The surface this binder covers on BolA, a protein from the Pasteurellaceae, runs along a helical stretch of the target and onto the neighboring loops and strands. Proline, valine, tyrosine and phenylalanine side chains offer nonpolar patches, with polar groups between them and histidines along one edge. The binder, a 93-residue minibinder, lays its first and third helices across this surface.

Target sequence: MEPKQIEEILVAALDADEIHVQGEGSHFGVIVVSDSIAALSPVKRQQVVYAPLTERDLFATGAIHALTIKVFSKEKWKNERLLNMVG

Starting binder sequence: DEEEDEEEEYEALAEINDVYEAAMALLSSASSVSALAIVMRYFMRIFRRFLRRIRRKRRSGRLSPGEAEELEEQVSLLARNVIARYEYRRRKQ

In silico complex, binder last:
């Protein structure tokens, strides 16, 4: 499974300004930049990101084995992007 | 949200995420139906224990009713993903 495929699914499903997916194999990191999603609890943030992926059986088939999620408001992302993307 | 010091809810989520990741890794690497069944039984037992702990923390006031409900919902979602992975592997290998 390629990061770009995950990115496309999440861009279509989530109310987000930016979505960045990195990783290889079945191990992926997702950064979501969204004021609305950042306002959710940590549990709800994970739920909204997992839902479209679960719908497509990506966890069930093993296409995604582990998924790390970071969520930022637009304002907080201005300060964090260098630390999280390194370029 | 992170700044609101929801440490108890966040720590609980981190713990179940670790268990979930381990379950999914083992289900992906298991080489037999017997191995899949062993992994499933083990992690379902852990998930049930986690639910009991959430309910206890709710009763004692260490988790709000809303936090407990969110965590129970997440545990159920993750357990369903583990079950779905198990069923996929059992049928397809």
């Amino acid at each position: 499974m390629e990061p770009k495929q995950i990115e496309e699914i999440l861009v279509a499903a989530l109310d987000a300004d930016e979505i960045h997916v990195q990783g290889e194999g079945s191990h992926f990191g997702v950064i979501v930049v969204s004021d609305s999603i950042a306002a959710l609890s940590p549990v709800k943030r994970q739920q909204v990101v997992y839902a479209p992926l679960t719908e497509r059986d990506l966890f069930a088939t093993g296409a995604i084995h582990a998924l790390t999620i970071k969520v930022f408001s637009k304002e907080k992302w201005k300060n964090e992007r260098l630390l999280n993307m390194v370029g | 949200d992170e700044e609101e010091d929801e440490e108890e809810e966040y720590e609980a989520l981190a713990e179940i995420n670790d268990v979930y990741e381990a379950a999914m890794a083992l289900l992906s690497s298991a080489s037999s139906v017997s191995a899949l069944a062993i992994v499933m039984r083990y992690f379902m037992r852990i998930f049930r224990r986690f639910l009991r702990r959430i309910r206890r923390k709710r009763r004692s006031g260490r988790l709000s009713p809303g936090e407990a409900e969110e965590l129970e919902e997440q545990v159920s979602l993750l357990a369903r993903n583990v079950i779905a992975r198990y069923e996929y592997r059992r049928r397809k290998q």

Every structure and outcome here is a computed prediction, and none has been checked by experiment. Each step makes one or more substitutions in the parent sequence, meaning the best design so far.

The first step changes the binder's tyrosine 20 to glutamine, and predicted binding improves on the starting design. The tyrosine, in the first helix, only grazes the target's Tyr50 and Phe59. Glutamine rests against Phe59 and hydrogen bonds to the backbone of the target's His65, while the binder's third helix picks up contacts with Gln47 and Thr54. A slimmer, flexible side chain may let the helices settle more closely. Gln20 is carried forward.

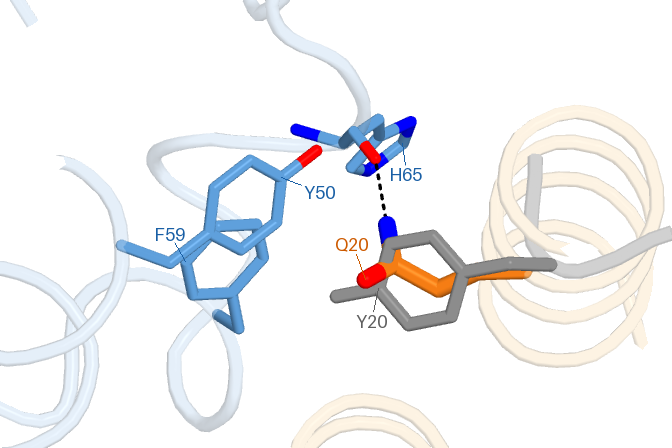
Tyrosine 20 to glutamine near the target's Tyr50, Phe59 and His65, with the old side chain in gray, the new one in orange and target residues in blue. These views use one predicted model apiece and draw its polar contacts as dashes; only those that persist from model to model count as bonds in the text.

With asparagine 17 to glutamine and glutamate 70 to valine, we'd expect binding to be far weaker than the parent's. In the parent, the binder's Asn17 hydrogen bonds to the target's Gln46, and Glu70, in the third helix, bonds to the target's Ser41 while lying against Val43 and Lys44. Valine cannot make that bond, and a longer amide at 17 may overshoot its partner. The variant has no reliable modelled placement, however, so we can't tell which substitution matters. Both are dropped.

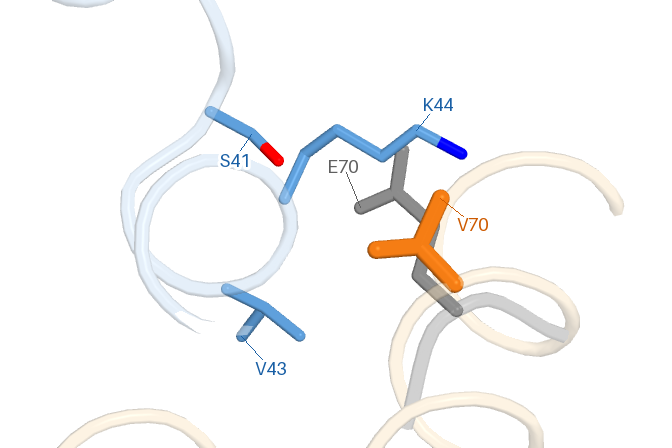
Glutamate 70 to valine, with the target's Ser41, Val43 and Lys44.

Next come glutamate 9 to tyrosine and glutamine 74 to tryptophan, and the predicted strength of binding grows. In the first helix, Glu9 touches the target's Val43; tyrosine covers Pro42 as well and bonds to the Val43 backbone. In the third helix, Gln74 meets the target's Val43 and Gln47, and tryptophan extends that coverage to Gln46 and Tyr50. The broad rings plausibly bury enough surface to outweigh the binder's lost contacts with Thr54, though their shares can't be separated. Both join the parent sequence.

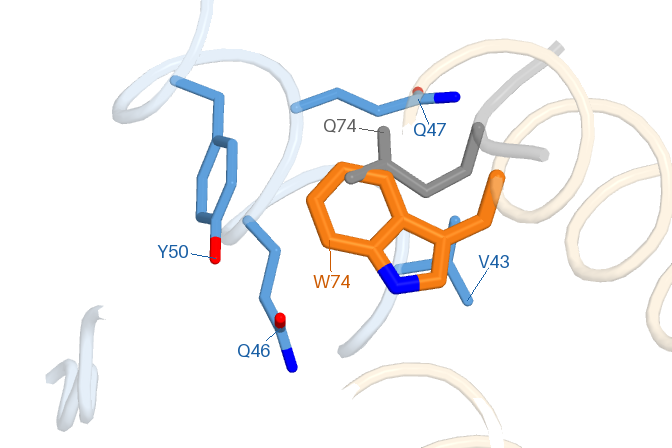
Glutamine 74 to tryptophan, with the target's Val43, Gln46, Gln47 and Tyr50.

Following asparagine 81 to tryptophan, the target is predicted to be bound much less well than by the parent. Asn81, farther along the third helix, sits against the target's Phe59, whereas tryptophan lies on Tyr50 and Thr54 instead. Other contacts give way: the binder's Leu78 leaves Tyr50, its Ala84 leaves Ala60, and its Gln20 loses the bond to His65. The indole seems too bulky here and may prop the surfaces apart. Asparagine stays.

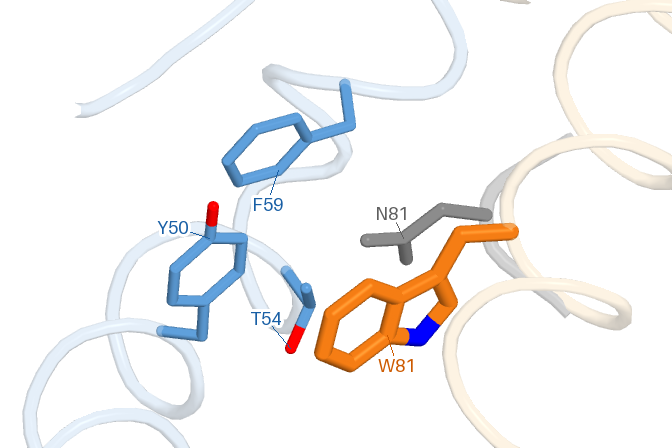
Asparagine 81 to tryptophan, with the target's Tyr50, Thr54 and Phe59.

When leucine 13 to threonine, glutamate 21 to leucine and glutamate 70 to arginine are combined, predicted binding suffers badly. The binder's Leu13 had covered the target's Pro42 and Gln46, Glu21 had bonded to His27 and touched Ala66, and Glu70 had bonded to Ser41. The substitutions shrink a nonpolar contact, remove a hydrogen-bonding group and put a positive charge near the target's Lys44. Any of these could be costly, and the model finds no convincing arrangement of the complex to inspect. None is kept.

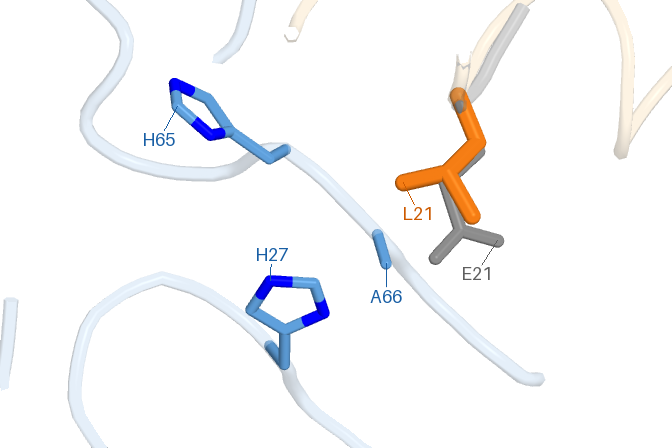
Glutamate 21 to leucine, with the target's His27, His65 and Ala66.

If tyrosine 9 to isoleucine and leucine 26 to alanine go ahead, the parent is expected to be outperformed. Isoleucine keeps the contact with the target's Pro42 but gives up the tyrosine's packing and backbone bond at Val43. Position 26, also in the first helix, has no lasting contact with the target as either residue. The binder's Gln20 regains its touch on Phe59, but the contacts don't really explain the gain. Both substitutions are carried forward.

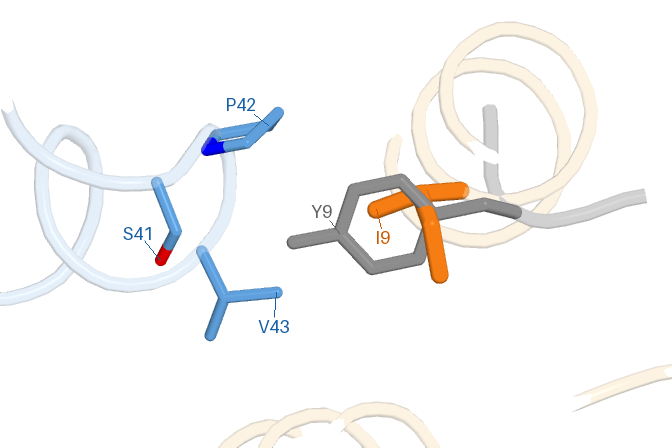
Tyrosine 9 to isoleucine, with the target's Ser41, Pro42 and Val43.

Changing methionine 24 to arginine weakens predicted binding relative to the parent. Met24, in the first helix, rests on the target's Phe59 and His65. Arginine keeps those contacts and adds hydrogen bonds to the backbone of Ile64 and His65. Its neighbors are disturbed, though: the binder's Gln20 trades Phe59 and the His65 backbone for a bond to Tyr50, and Glu21 loses its bond to His27. The new bonds apparently don't repay that disruption, or the cost of partly burying a charge. Methionine remains.

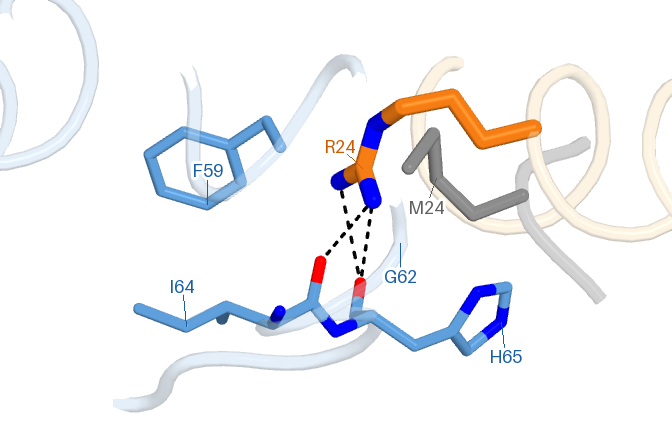
Methionine 24 to arginine, with the target's Phe59, Gly62, Ile64 and His65.

For the variant with alanine 25 to aspartate and tyrosine 88 to histidine, we'd expect stronger binding than the parent's. Ala25, in the first helix, scarcely reaches the target's His65, but aspartate hydrogen bonds to both His27 and His65, natural partners for a carboxylate. Near the end of the third helix, histidine lies on the target's Ala60 and Thr61 just as tyrosine did. The new bonds are the more visible explanation, although neither substitution is tried alone. Both are adopted.

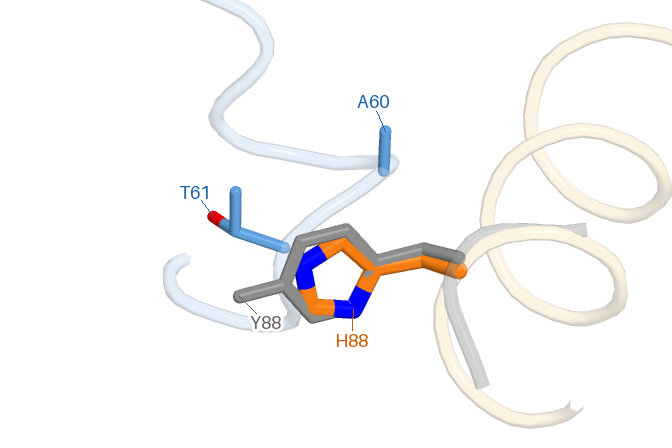
Tyrosine 88 to histidine, with the target's Ala60 and Thr61.

With methionine 24 to alanine and glutamate 70 to proline, the computed strength of binding shrinks sharply. Alanine still touches the target's His65 but no longer reaches Phe59. Proline keeps only the contact with Val43, forfeiting the glutamate's hydrogen bond to Ser41 and salt bridge with Lys44, and it may also distort the helix. The binder's Gln20 comes away from Phe59, and its Arg85 loses backbone bonds to Ala60 and Thr61. With losses at both ends of the interface, the pair is discarded.

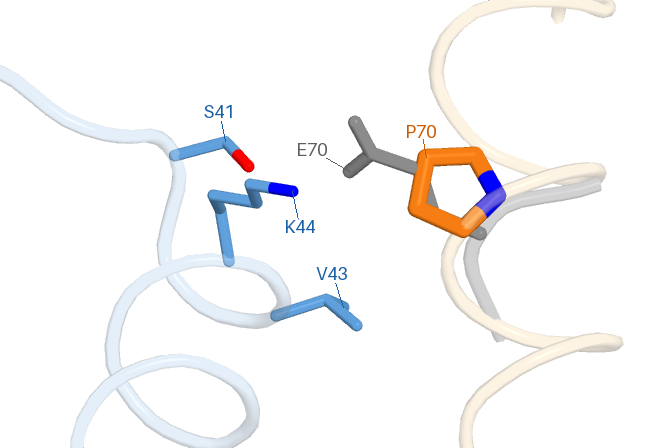
Glutamate 70 to proline, with the target's Ser41, Val43 and Lys44.

After leucine 78 to tyrosine and asparagine 81 to phenylalanine, the model has the target bound far worse than by the parent. Locally, both third-helix substitutions add contacts. Tyrosine keeps the leucine's packing on the target's Tyr50 and adds a hydrogen bond, while phenylalanine reaches Tyr50 and Thr54 as well as Phe59. But the binder's Asn17 loses its bond to Gln46, Gln20 loses Phe59, and Glu70 loses its salt bridge. Rings one helical turn apart may crowd the site and shift the binder. The parent stands.

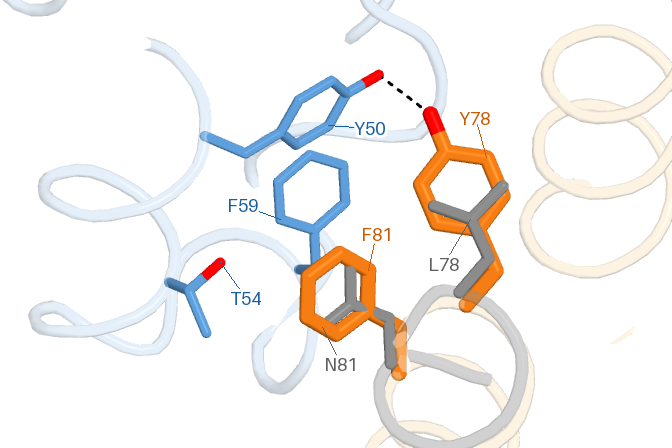
Leucine 78 to tyrosine and asparagine 81 to phenylalanine, with the target's Tyr50, Thr54 and Phe59.

As for arginine 85 to glutamine, predicted binding is essentially unaffected. Arg85, late in the third helix, bonds to the backbone of the target's Ala60 and Thr61 and lies against Thr61 and Gly62. Glutamine simply rests on Ala60 and Gly62. The binder's Gln20 also swaps Phe59 for a bond to Tyr50, its Ser28 loses a bond to His65, and its His88 leaves Ala60. The arginine's bonds thus seem dispensable, perhaps because water competes for them. With no gain, arginine is retained.

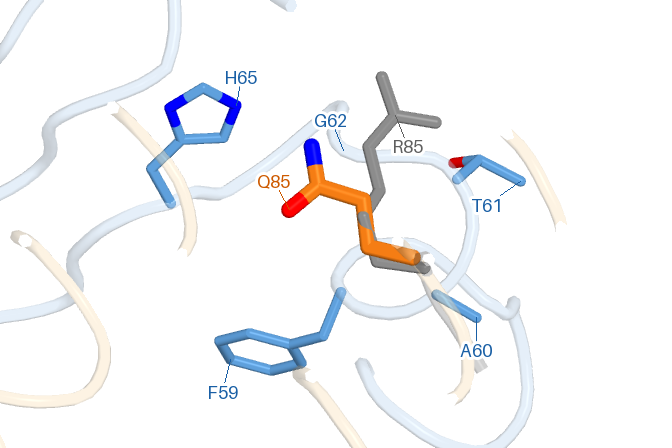
Arginine 85 to glutamine, with the target's Phe59, Ala60, Thr61, Gly62 and His65.

If glutamine 20 to leucine and arginine 85 to serine are made together, the parent is predicted to remain the better binder. Leucine lies against the target's Tyr50 where glutamine lay against Phe59, and it has no polar group to offer. Serine touches only Ala60, and the binder's Ser28 again loses its bond to His65. Since glutamine was tolerated at 85, the cost may come from position 20 or from serine being too short. Neither is kept.

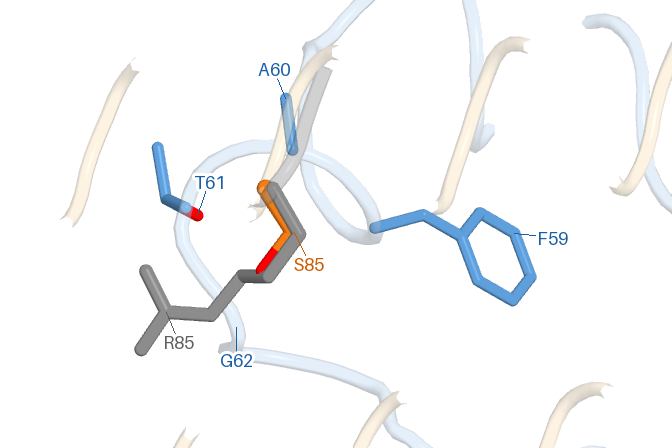
Arginine 85 to serine, with the target's Phe59, Ala60, Thr61 and Gly62.

Phenylalanine 43 to histidine, glutamate 73 to serine and asparagine 81 to leucine together improve predicted binding over the parent. The binder's position 43, in its second helix, makes no consistent target contact, and position 73 only brushes the target's Gln47 before and after. Leucine at 81 spans the target's Tyr50, Thr54 and Phe59, where asparagine met Phe59 alone. A medium-sized nonpolar side chain may fill this site without the crowding suspected for rings, although the other substitutions could contribute. All three enter the parent sequence, despite the binder's Gln20 leaving Phe59 and its Trp74 leaving Val43.

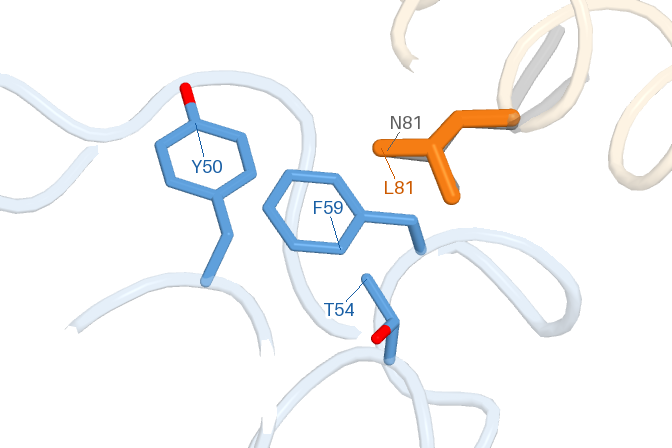
Asparagine 81 to leucine, with the target's Tyr50, Thr54 and Phe59.

For leucine 81 to isoleucine, we'd expect binding on par with the parent's. Isoleucine meets the same target residues, Tyr50, Thr54 and Phe59, and the only loss is the packing of the binder's Glu70 against Lys44. Size and nonpolar character seem to matter more here than where the side chain branches. Leucine stays.

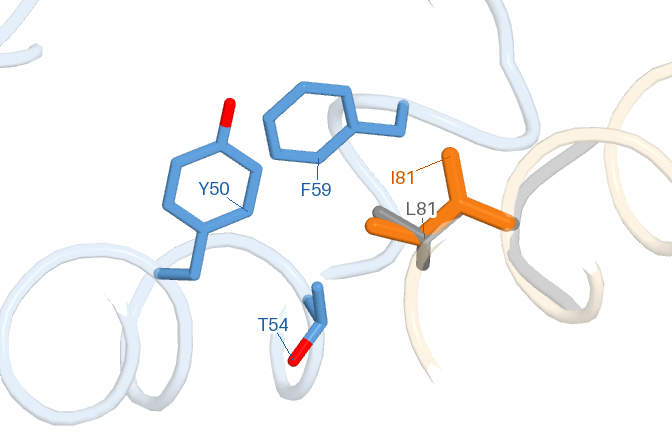
Leucine 81 to isoleucine, with the target's Tyr50, Thr54 and Phe59.

With serine 31 to glycine and glycine 66 to glutamine, the predicted strength of binding persists at about the parent's level. The binder's position 31 is in a loop and its position 66 is early in the third helix. Neither engages the target steadily before or after, which fits the neutral result. The parent is unchanged.

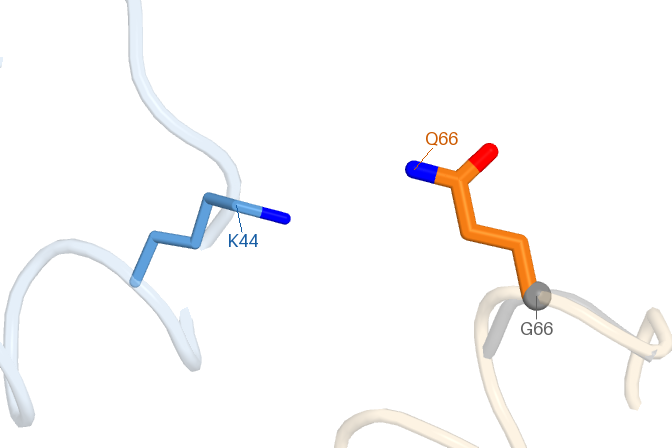
The binder's glycine 66 to glutamine, with the target's Lys44.

Following glutamine 20 to asparagine and leucine 81 to lysine, the target is expected to be bound much more weakly than by the parent. The shorter asparagine loses the bond to the target's His65 backbone and only skims Tyr50 and His65. Lysine keeps the leucine's contacts and adds a bond to Thr54, but brings a charge to a largely nonpolar patch. The binder's Trp74 regains Val43, while its Leu78 and Ala84 lift off Tyr50 and Ala60. Either substitution could be responsible, and both are dropped.

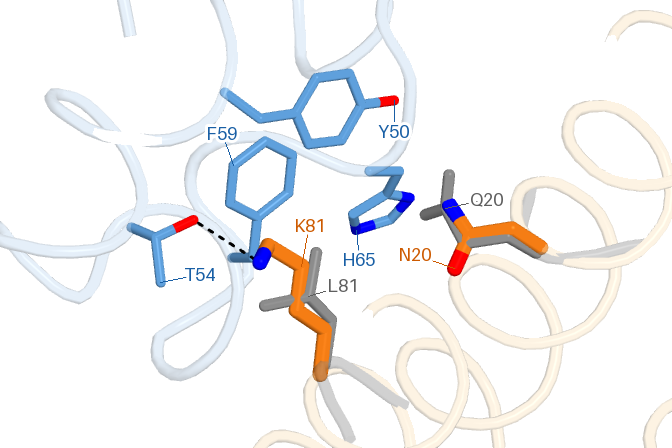
Leucine 81 to lysine and glutamine 20 to asparagine, with the target's Tyr50, Thr54, Phe59 and His65.

The best design overall is the one that introduced Leu81. It carries Ile9, Gln20, Asp25, Ala26, His43, Ser73, Trp74, Leu81 and His88, has a confidently modelled interface, and is predicted to bind far better than the starting design.

Final binder sequence: DEEEDEEEIYEALAEINDVQEAAMDALSSASSVSALAIVMRYHMRIFRRFLRRIRRKRRSGRLSPGEAEELESWVSLLARLVIARYEHRRRKQ

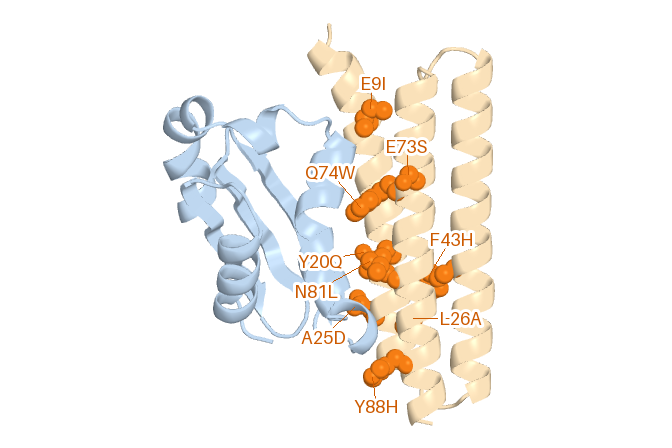
The final complex, with the target in pale blue, the binder in pale orange and side chains that differ from the start as orange spheres.

Against this target, the predictions favor nonpolar packing sized to each site. The binder's Ile9, Tyr10 and Leu13 gather around the target's Pro42, with Leu13 and Leu71 on Val43. Tryptophan suits binder position 74, across the target's Gln46, Gln47 and Tyr50. Beyond it, the preference is for leucine at 78, leucine or isoleucine at 81 against Tyr50, Thr54 and Phe59, and methionine at 24 against Phe59 and His65.

Polar groups complete the interface. The favored binder has Gln20 reaching the target's His65 backbone, Glu21 and Asp25 facing the histidine edge, Asn17 paired with Gln46, and Glu70 beside Ser41 and Lys44. Every variant lacking Glu70 fares far worse in the model, though each carries other substitutions too. Binder position 85 accepts arginine or glutamine.

The clearest things to avoid are tryptophan at binder position 81 and arginine at 24. Paired substitutions also cast doubt on rings at both 78 and 81, lysine at 81, alanine at 24, and leucine or asparagine at 20. Above all, the predictions tend to disfavor a side chain that gains contacts of its own while displacing those of its neighbors.